The target is PilH, the twitching motility two-component system response regulator from Pseudomonadota.

Target sequence: MSKKILVVDDDPVQQQHISNLLSSVDAELILAANGQQGVTKALEELPDLILMDVVMPEVDGFAACRQITSMAETRNIPVVIVSSKNQEADKVWAQLQGAKAMIAKPFADQELLARVNEFL

Starting minibinder sequence: DALEEIREEFREFLRDQILIEREAREKYEELKASGKLSEEKLERIKKTFKENARDFFESRLNRLRKKLKEALQ

Here is the predicted structure of the unmutated complex.
Amino acid sequence: MSKKILVVDDDPVQQQHISNLLSSVDAELILAANGQQGVTKALEELPDLILMDVVMPEVDGFAACRQITSMAETRNIPVVIVSSKNQEADKVWAQLQGAKAMIAKPFADQELLARVNEFL
Amino acid sequence: DALEEIREEFREFLRDQILIEREAREKYEELKASGKLSEEKLERIKKTFKENARDFFESRLNRLRKKLKEALQ
């Protein structure tokens, strides 16, 4: 069974970097360029894991995360926040919005892969 | 119609915002009561919670304003 990972990030350089790292993971990648696309694709694709950037125009990643984790169809999908907002308070805030974990930017490649393998 | 759908979405948004702020306040009080955090760290947490709740409110409000503007064209 092939796993699916939804990557939500409005920075195409970061999306490409994450896509390259995940090429070693046996999973289909689904890309979204903003928080609204992220919510829509979570519903349409029902991925096994979501990597969610926070700082995005219009719909930020915390808002998208709360939306995804509040809907019956998608609330069981683990959401991992990837954010330059990396203080302990931001981690607590992410948890309140339903996230399973948070990865601080900038991240080591191994850190991203370890979190993906943990929740996939 | 589109205007009634936006009005209902706004009502749901306000209700959700109240829940978000209550959850944040309750979590802050839990952390404070634990006795494990310094006053400085607690103040930073309080400030961060307020900032994040404001950002959440403003981003969703701006989305609804955009929808309303489009519906009135």

Every structure and outcome here is a computed view of the interface, not a laboratory measurement.

The first step makes three substitutions in the binder: Ile20Phe, Phe56Tyr and Arg63Ala. Ile20, on helix 1, rests against the target's Arg66 and Trp93. On helix 2, Phe56 meets target Phe62, Ala63 and Arg66, while Arg63 hydrogen-bonds to target Gln36 and touches Val59. The resulting complex is predicted to be looser than the starting one, so the starting design stays. Phe20 keeps the same partners, but Tyr56 loses target Phe62 and the new alanine makes no lasting contact. Lost packing may be responsible, though no substitution can be singled out.

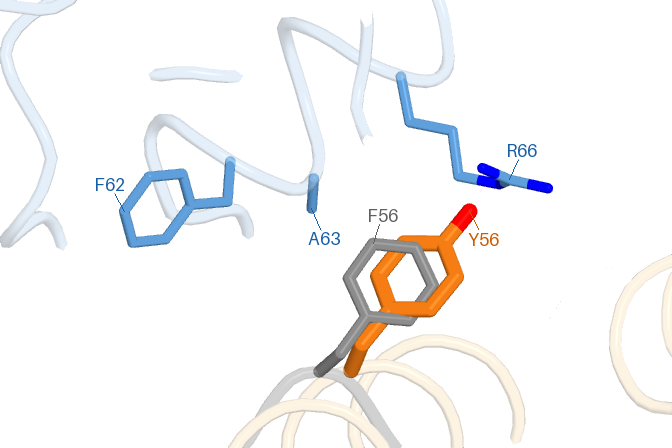
Phe56Tyr, with the old side chain in gray, the new one in orange, and target Phe62, Ala63 and Arg66 in blue. These views use one predicted model apiece and draw its polar contacts as dashes; only those that persist from model to model count as bonds in the text.

Next, Arg63Met alone replaces the arginine that reaches target Gln36 and Val59. The modelled association is on par with the starting design, which is kept. Methionine only grazes Gln36, suggesting that the arginine's hydrogen bond contributes little.

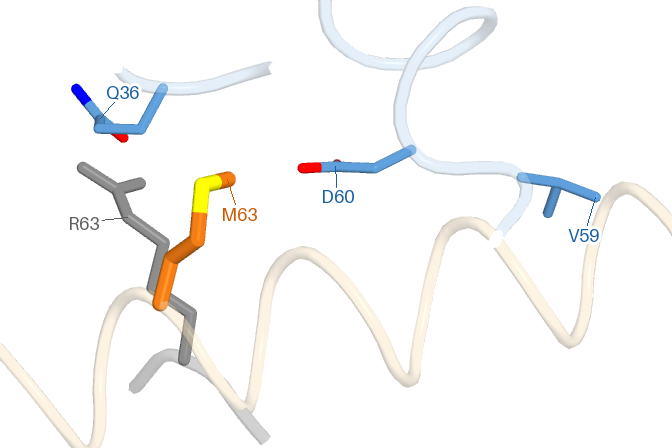
Arg63Met beside target Gln36, Val59 and Asp60.

Asn52His changes a helix 2 residue that hydrogen-bonds to target Lys85 and leans on Trp93. Its predicted effect is to improve binding, and it becomes the best design so far. Histidine keeps Trp93, adds target Phe62 and hydrogen-bonds to Asp90 in place of Lys85. Its flat ring probably suits this aromatic patch better than a small amide does.

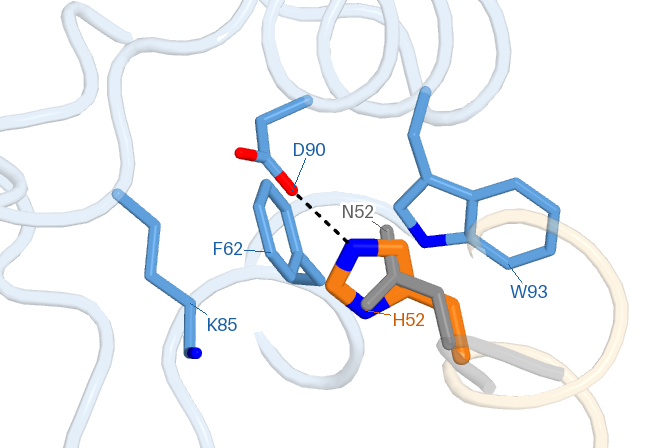
Asn52His among target Phe62, Lys85, Asp90 and Trp93.

The fourth step combines Asp16Lys, Ile45Tyr and Asp55Val. Asp16, on helix 1, forms a salt bridge with target Arg66; on helix 2, Ile45 touches target Ala89 and Asp55 has no regular partner. The binder is expected to hold the target about as well as the best design so far, and the substitutions are dropped. Tyr45 spreads across target Glu88, Ala89 and Val92, Val55 brushes target Asp60, and the salt bridge disappears. Either gains and losses cancel, or none matters much.

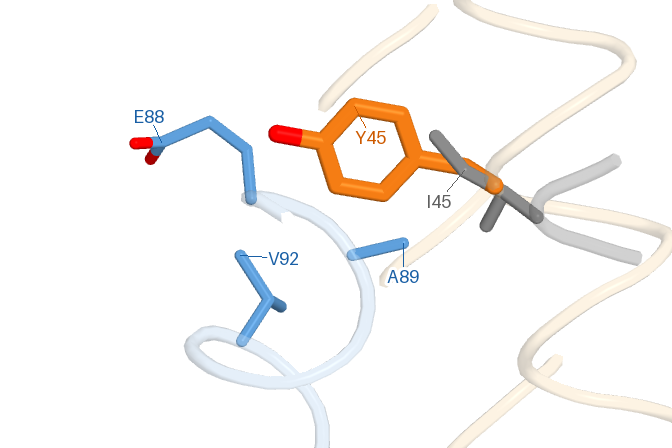
Ile45Tyr with target Glu88, Ala89 and Val92.

Phe49Arg replaces a helix 2 ring that lies against target Val92, Trp93 and Leu96. This variant is predicted to bind far more weakly than the best design so far. The binder can no longer be placed reliably, so there are no new contacts to read. A likely explanation is that arginine must shed water to enter this hydrophobic patch, with nothing there to compensate its charge.

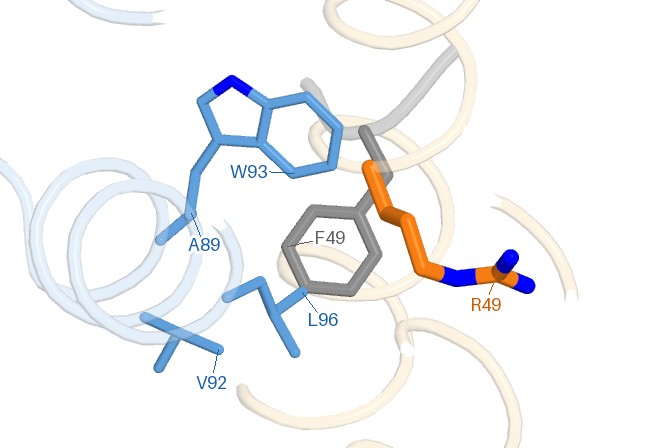
Phe49Arg with target Ala89, Val92, Trp93 and Leu96.

Arg44Glu reverses the charge of a helix 2 residue that has no persistent contact with the target. The computed complex is about as tight as that of the best design so far, which stays in place. Glu44 just reaches target Gln87, and the position seems too peripheral for its charge to count.

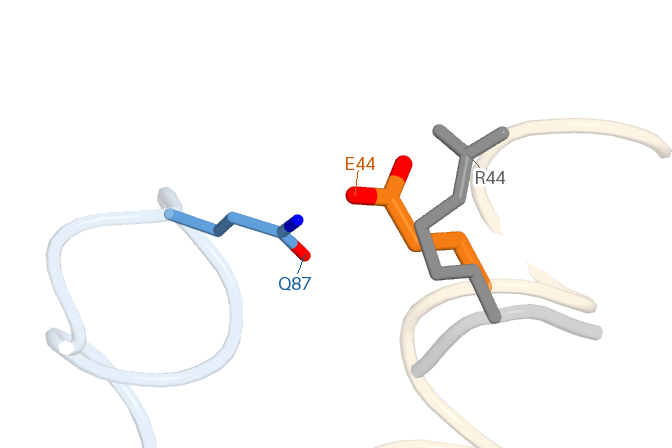
Arg44Glu near target Gln87.

The seventh step brings Lys27Tyr, Ile45Val and Ser59Pro. Lys27, on helix 1, lies along target Val92 and Leu96, Ile45 meets target Ala89, and Ser59, on helix 2, hydrogen-bonds to the backbone of target Glu58. In the prediction, association is strongly disfavored relative to the best design so far. No dependable binding arrangement emerges. Proline is a natural suspect because it lacks the backbone hydrogen that a helix relies on, but the other substitutions may contribute.

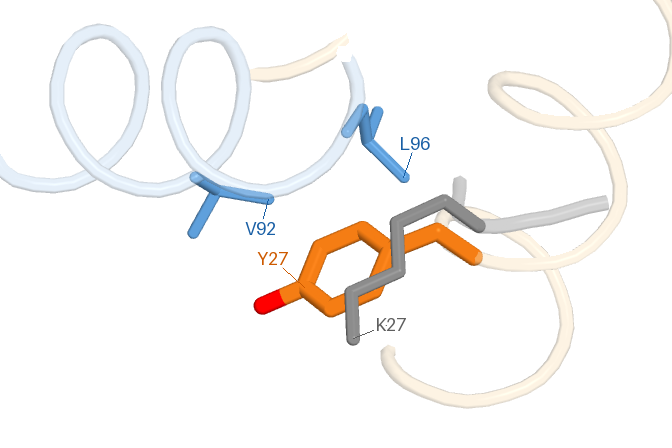
Lys27Tyr with target Val92 and Leu96.

Phe56Met alters a residue that now touches target Phe62, Ala63, Arg66, Trp93 and Gln97. The computed effect is a large improvement in binding, and Met56 joins His52 in the best design so far. Methionine touches the same residues, but nearby the binder's Ala24 and Ala53 now meet target Trp93, and Ser59 meets target Val59. A slimmer, flexible side chain plausibly fits this pocket better than a rigid ring, letting both helices settle closer.

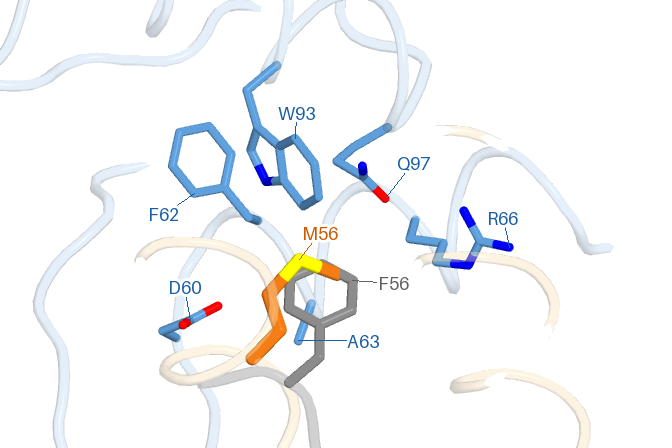
Phe56Met among target Asp60, Phe62, Ala63, Arg66, Trp93 and Gln97.

Asp16Pro, Ala53Glu and Arg63His come next. Asp16 pairs with target Arg66, Ala53 sits against target Trp93, and Arg63 contacts target Gln36 and Val59. With these in place, the binder is expected to bind less well than the best design so far. His63 preserves the arginine's contacts and Glu53 still touches Trp93, but both Pro16 and Met56 lose target Arg66. Proline in a helix or a charge against tryptophan could each be costly.

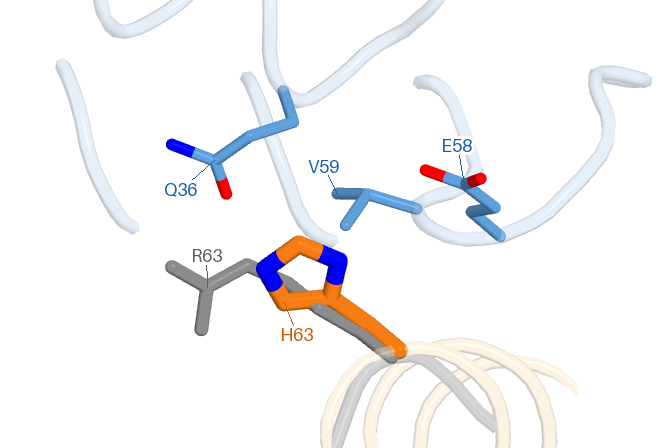
Arg63His beside target Gln36, Glu58 and Val59.

The tenth step tries Arg15Ile, Tyr28Ile and His52Leu. The first two positions, on helix 1, make no sustained target contact, while His52 touches target Phe62 and Trp93 and hydrogen-bonds to Asp90. Predicted binding matches the best design so far, so nothing is adopted. The isoleucines stay off the interface, and Leu52 keeps both aromatic neighbors without the hydrogen bond. This hints that packing matters more here than the polar link.

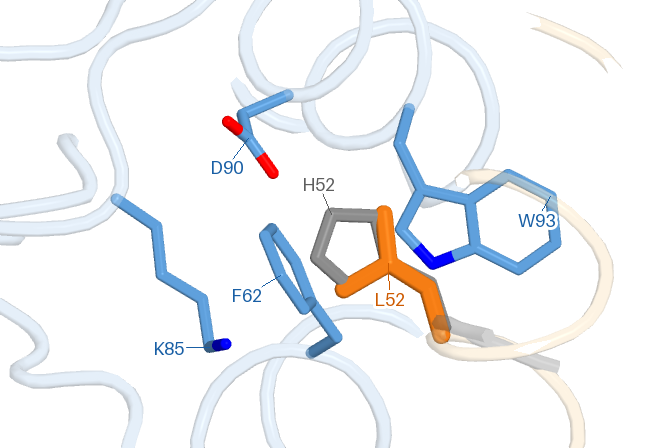
His52Leu among target Phe62, Lys85, Asp90 and Trp93.

Leu19Asp changes a helix 1 residue that only skims target Arg66. The modelled complex is essentially as tight as that of the best design so far, and leucine stays. Aspartate also only skims Arg66, apparently too poorly placed to form a salt bridge.

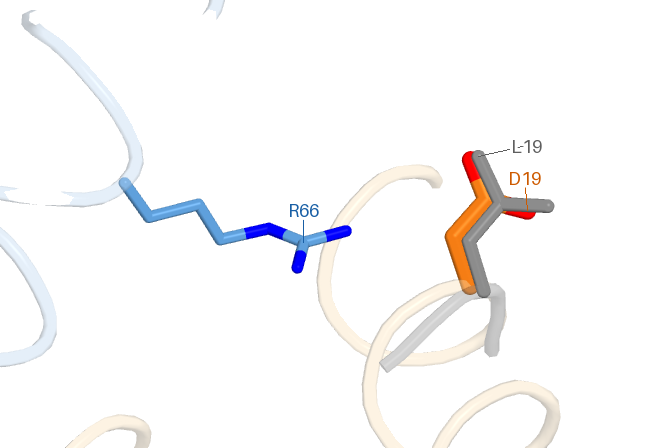
Leu19Asp near target Arg66.

The twelfth step combines Leu19Gln, Arg60Thr and Arg63Tyr. Leu19 sits at the fringe of target Arg66. Arg60, on helix 2, touches target Ala63 and holds its positive charge near that same arginine, while Arg63 contacts target Gln36 and Val59. The computed association is favored over the best design so far, and all three substitutions are carried forward.

Gln19 and Thr60 make only light contact, and Tyr63 lies across target Gln36, Glu58 and Val59. Backbone hydrogen bonds appear from Met56 to target Asp60 and from Ser59 to target Val59, although Asp16 loses its salt bridge. Relief of charge repulsion and a closer fit to this target loop are both plausible causes, and the step cannot separate them.

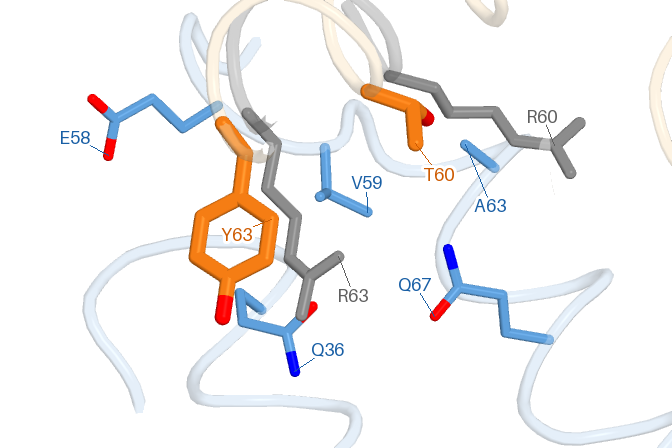
Arg63Tyr and Arg60Thr with target Gln36, Glu58, Val59, Ala63 and Gln67.

Asp16Glu, Ile20Gln and His52Asp follow. Asp16 now hardly reaches target Arg66, Ile20 rests on target Arg66 and Trp93, and His52 contacts target Phe62, Asp90 and Trp93. The predicted effect is to reduce binding relative to the best design so far. New salt bridges form, from Glu16 to target Arg66 and from Asp52 and Asp55 to target Lys85. However, Asp52 sits near the target's negatively charged Asp90, and Gln20 puts a polar group against Trp93. Those costs may outweigh the added charge pairs.

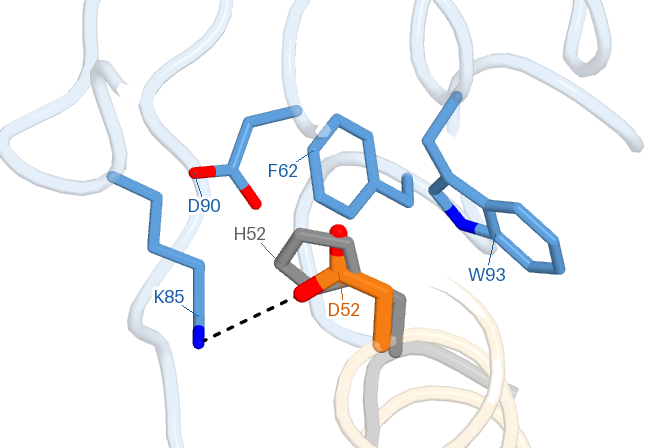
His52Asp among target Phe62, Lys85, Asp90 and Trp93.

The fourteenth step makes Ile20Glu, Glu23Asp and Thr48Ser. Ile20 touches target Arg66 and Trp93, its helix 1 neighbor Glu23 forms a salt bridge with that arginine, and Thr48, on helix 2, meets target Ala89. This binder is expected to bind much worse than the best design so far. Glu20 keeps the same neighbors and Asp23 keeps the bridge, while Ser48 only brushes target Ala89 and Asp90. Met56 loses its backbone hydrogen bond. These modest changes do not fully explain the drop, but partly burying a charge beside Trp93 could.

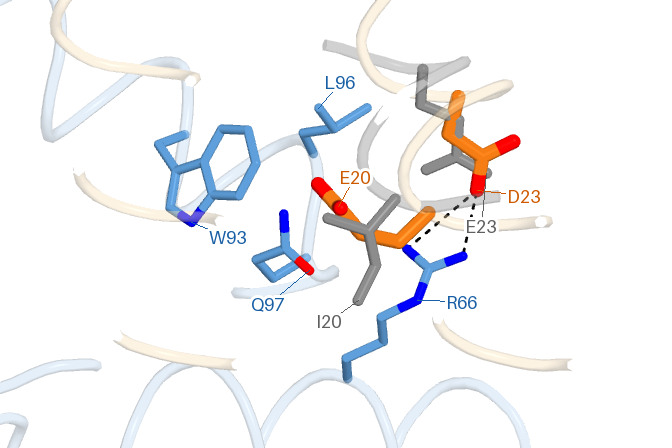
Ile20Glu and Glu23Asp with target Arg66, Trp93, Leu96 and Gln97.

Phe49Trp, His52Asn and Ser59Ala all fall on helix 2. Phe49 covers target Val92, Trp93 and Leu96, His52 spans target Phe62, Asp90 and Trp93, and Ser59 hydrogen-bonds to the target backbone at Val59 and Asp60. The variant is predicted to show far weaker binding than the best design so far. Trp49 adds contact with target Ala89, and Asn52 hydrogen-bonds to target Lys85 and Asp90 but loses Phe62. Ala59 and Met56 both lose their hydrogen bonds to the loop. The bulkier ring may prop the helix away, or the smaller residues may simply grip less well.

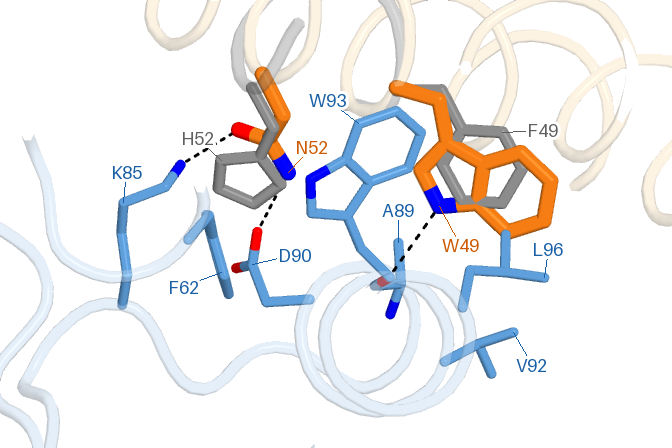
Phe49Trp and His52Asn with target Phe62, Lys85, Ala89, Asp90, Val92, Trp93 and Leu96.

Leu31Phe, on helix 1, comes with Lys41Arg and Lys50Ala, on helix 2. None of the original residues consistently touches the target. The computed complex is about as tight as that of the best design so far, which is retained. Phe31 reaches target Val92 and Asp16 regains its salt bridge, while Arg41 and Ala50 stay clear of the target. Extra contact at the rim appears to add little.

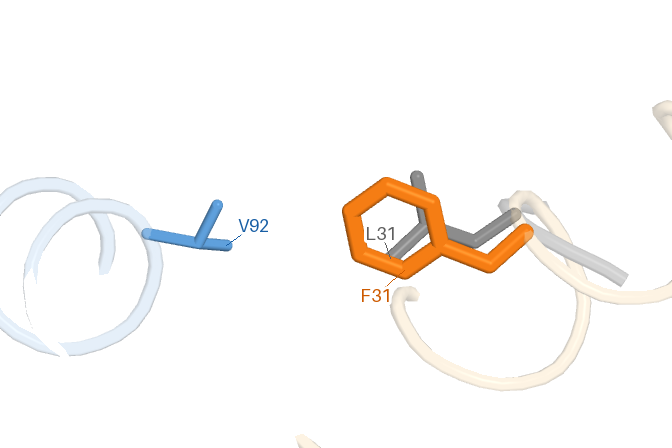
Leu31Phe near target Val92.

Met56Phe restores the starting residue where methionine touches target Phe62, Ala63, Arg66, Trp93 and Gln97 and makes a backbone hydrogen bond to Asp60. The modelled association is strongly disfavored relative to the best design so far. Phenylalanine keeps only Ala63 and Arg66, while Ala53 parts from target Trp93 and Ser59 from target Val59. This supports the idea that the ring holds helix 2 off the surface.

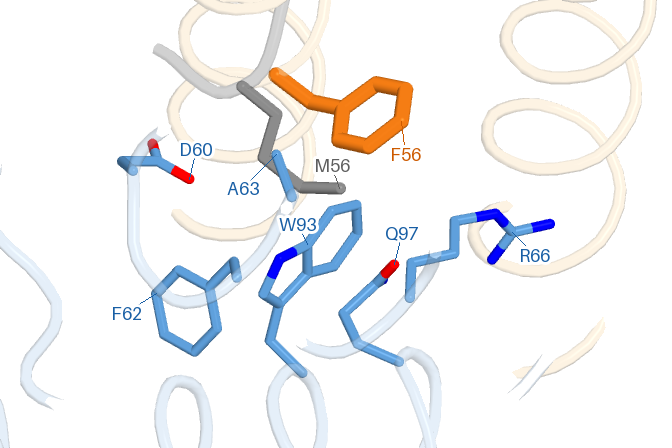
Met56Phe among target Asp60, Phe62, Ala63, Arg66, Trp93 and Gln97.

Asp55Arg reverses a helix 2 charge that lightly touches target Asp60. It does essentially nothing to predicted binding, and the best design so far stands. Arginine makes only glancing contact with target Val55, Asp60 and Lys85, probably too little to matter. The binder's Asp16 again pairs with target Arg66, without evident benefit.

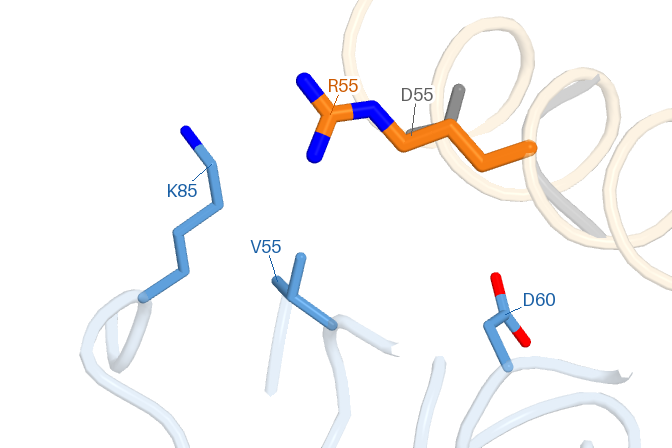
Asp55Arg near target Val55, Asp60 and Lys85.

The best design overall is the one from the twelfth step, carrying Leu19Gln, Asn52His, Phe56Met, Arg60Thr and Arg63Tyr. It is predicted to bind far better than the starting design, with a confidently modelled interface.

Final sequence: DALEEIREEFREFLRDQIQIEREAREKYEELKASGKLSEEKLERIKKTFKEHARDMFESTLNYLRKKLKEALQ

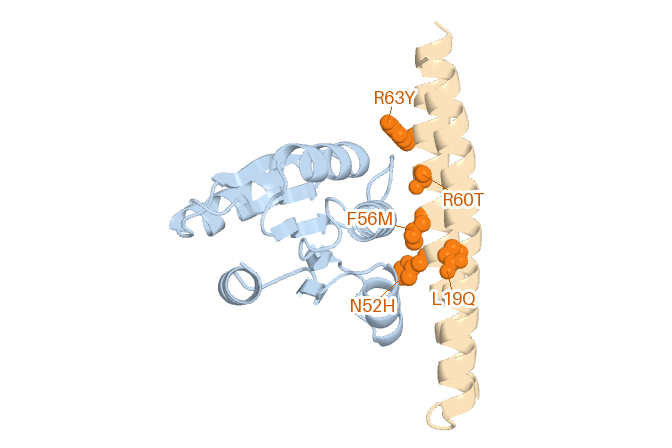
The final complex, with the target in pale blue, the binder in pale orange and the side chains that differ from the start as orange spheres.

The predictions favor a binder that fits closely around the target's Trp93 and Phe62. The clearest preference is for flexible methionine over phenylalanine at binder position 56, tested alone in both directions. Position 49 favors phenylalanine against target Val92, Trp93 and Leu96. Position 52 favors a side chain that reaches both target aromatics without bringing a negative charge: histidine improves on asparagine, and leucine appears tolerated. Ile20 and the small Ala24 and Ala53 complete the binder's hydrophobic contact with Trp93.

Around that center, the favored design holds the target's Glu58 to Asp60 loop with Ser59, Tyr63 and Lys66, pairs Glu23 with target Arg66, and keeps position 60 uncharged. Lys27 lies along target Val92 and Leu96, and Thr48 against target Ala89. These contributions were not isolated, so they are less certain.

The predictions argue most directly against arginine at 49 and phenylalanine at 56. The combined steps also caution against polar or charged residues at 20 and 53, an acid near target Asp90, tryptophan at 49 and proline in either helix. Extra salt bridges and rim contacts bring little predicted gain, and do not appear to make up for a poorer fit at the center.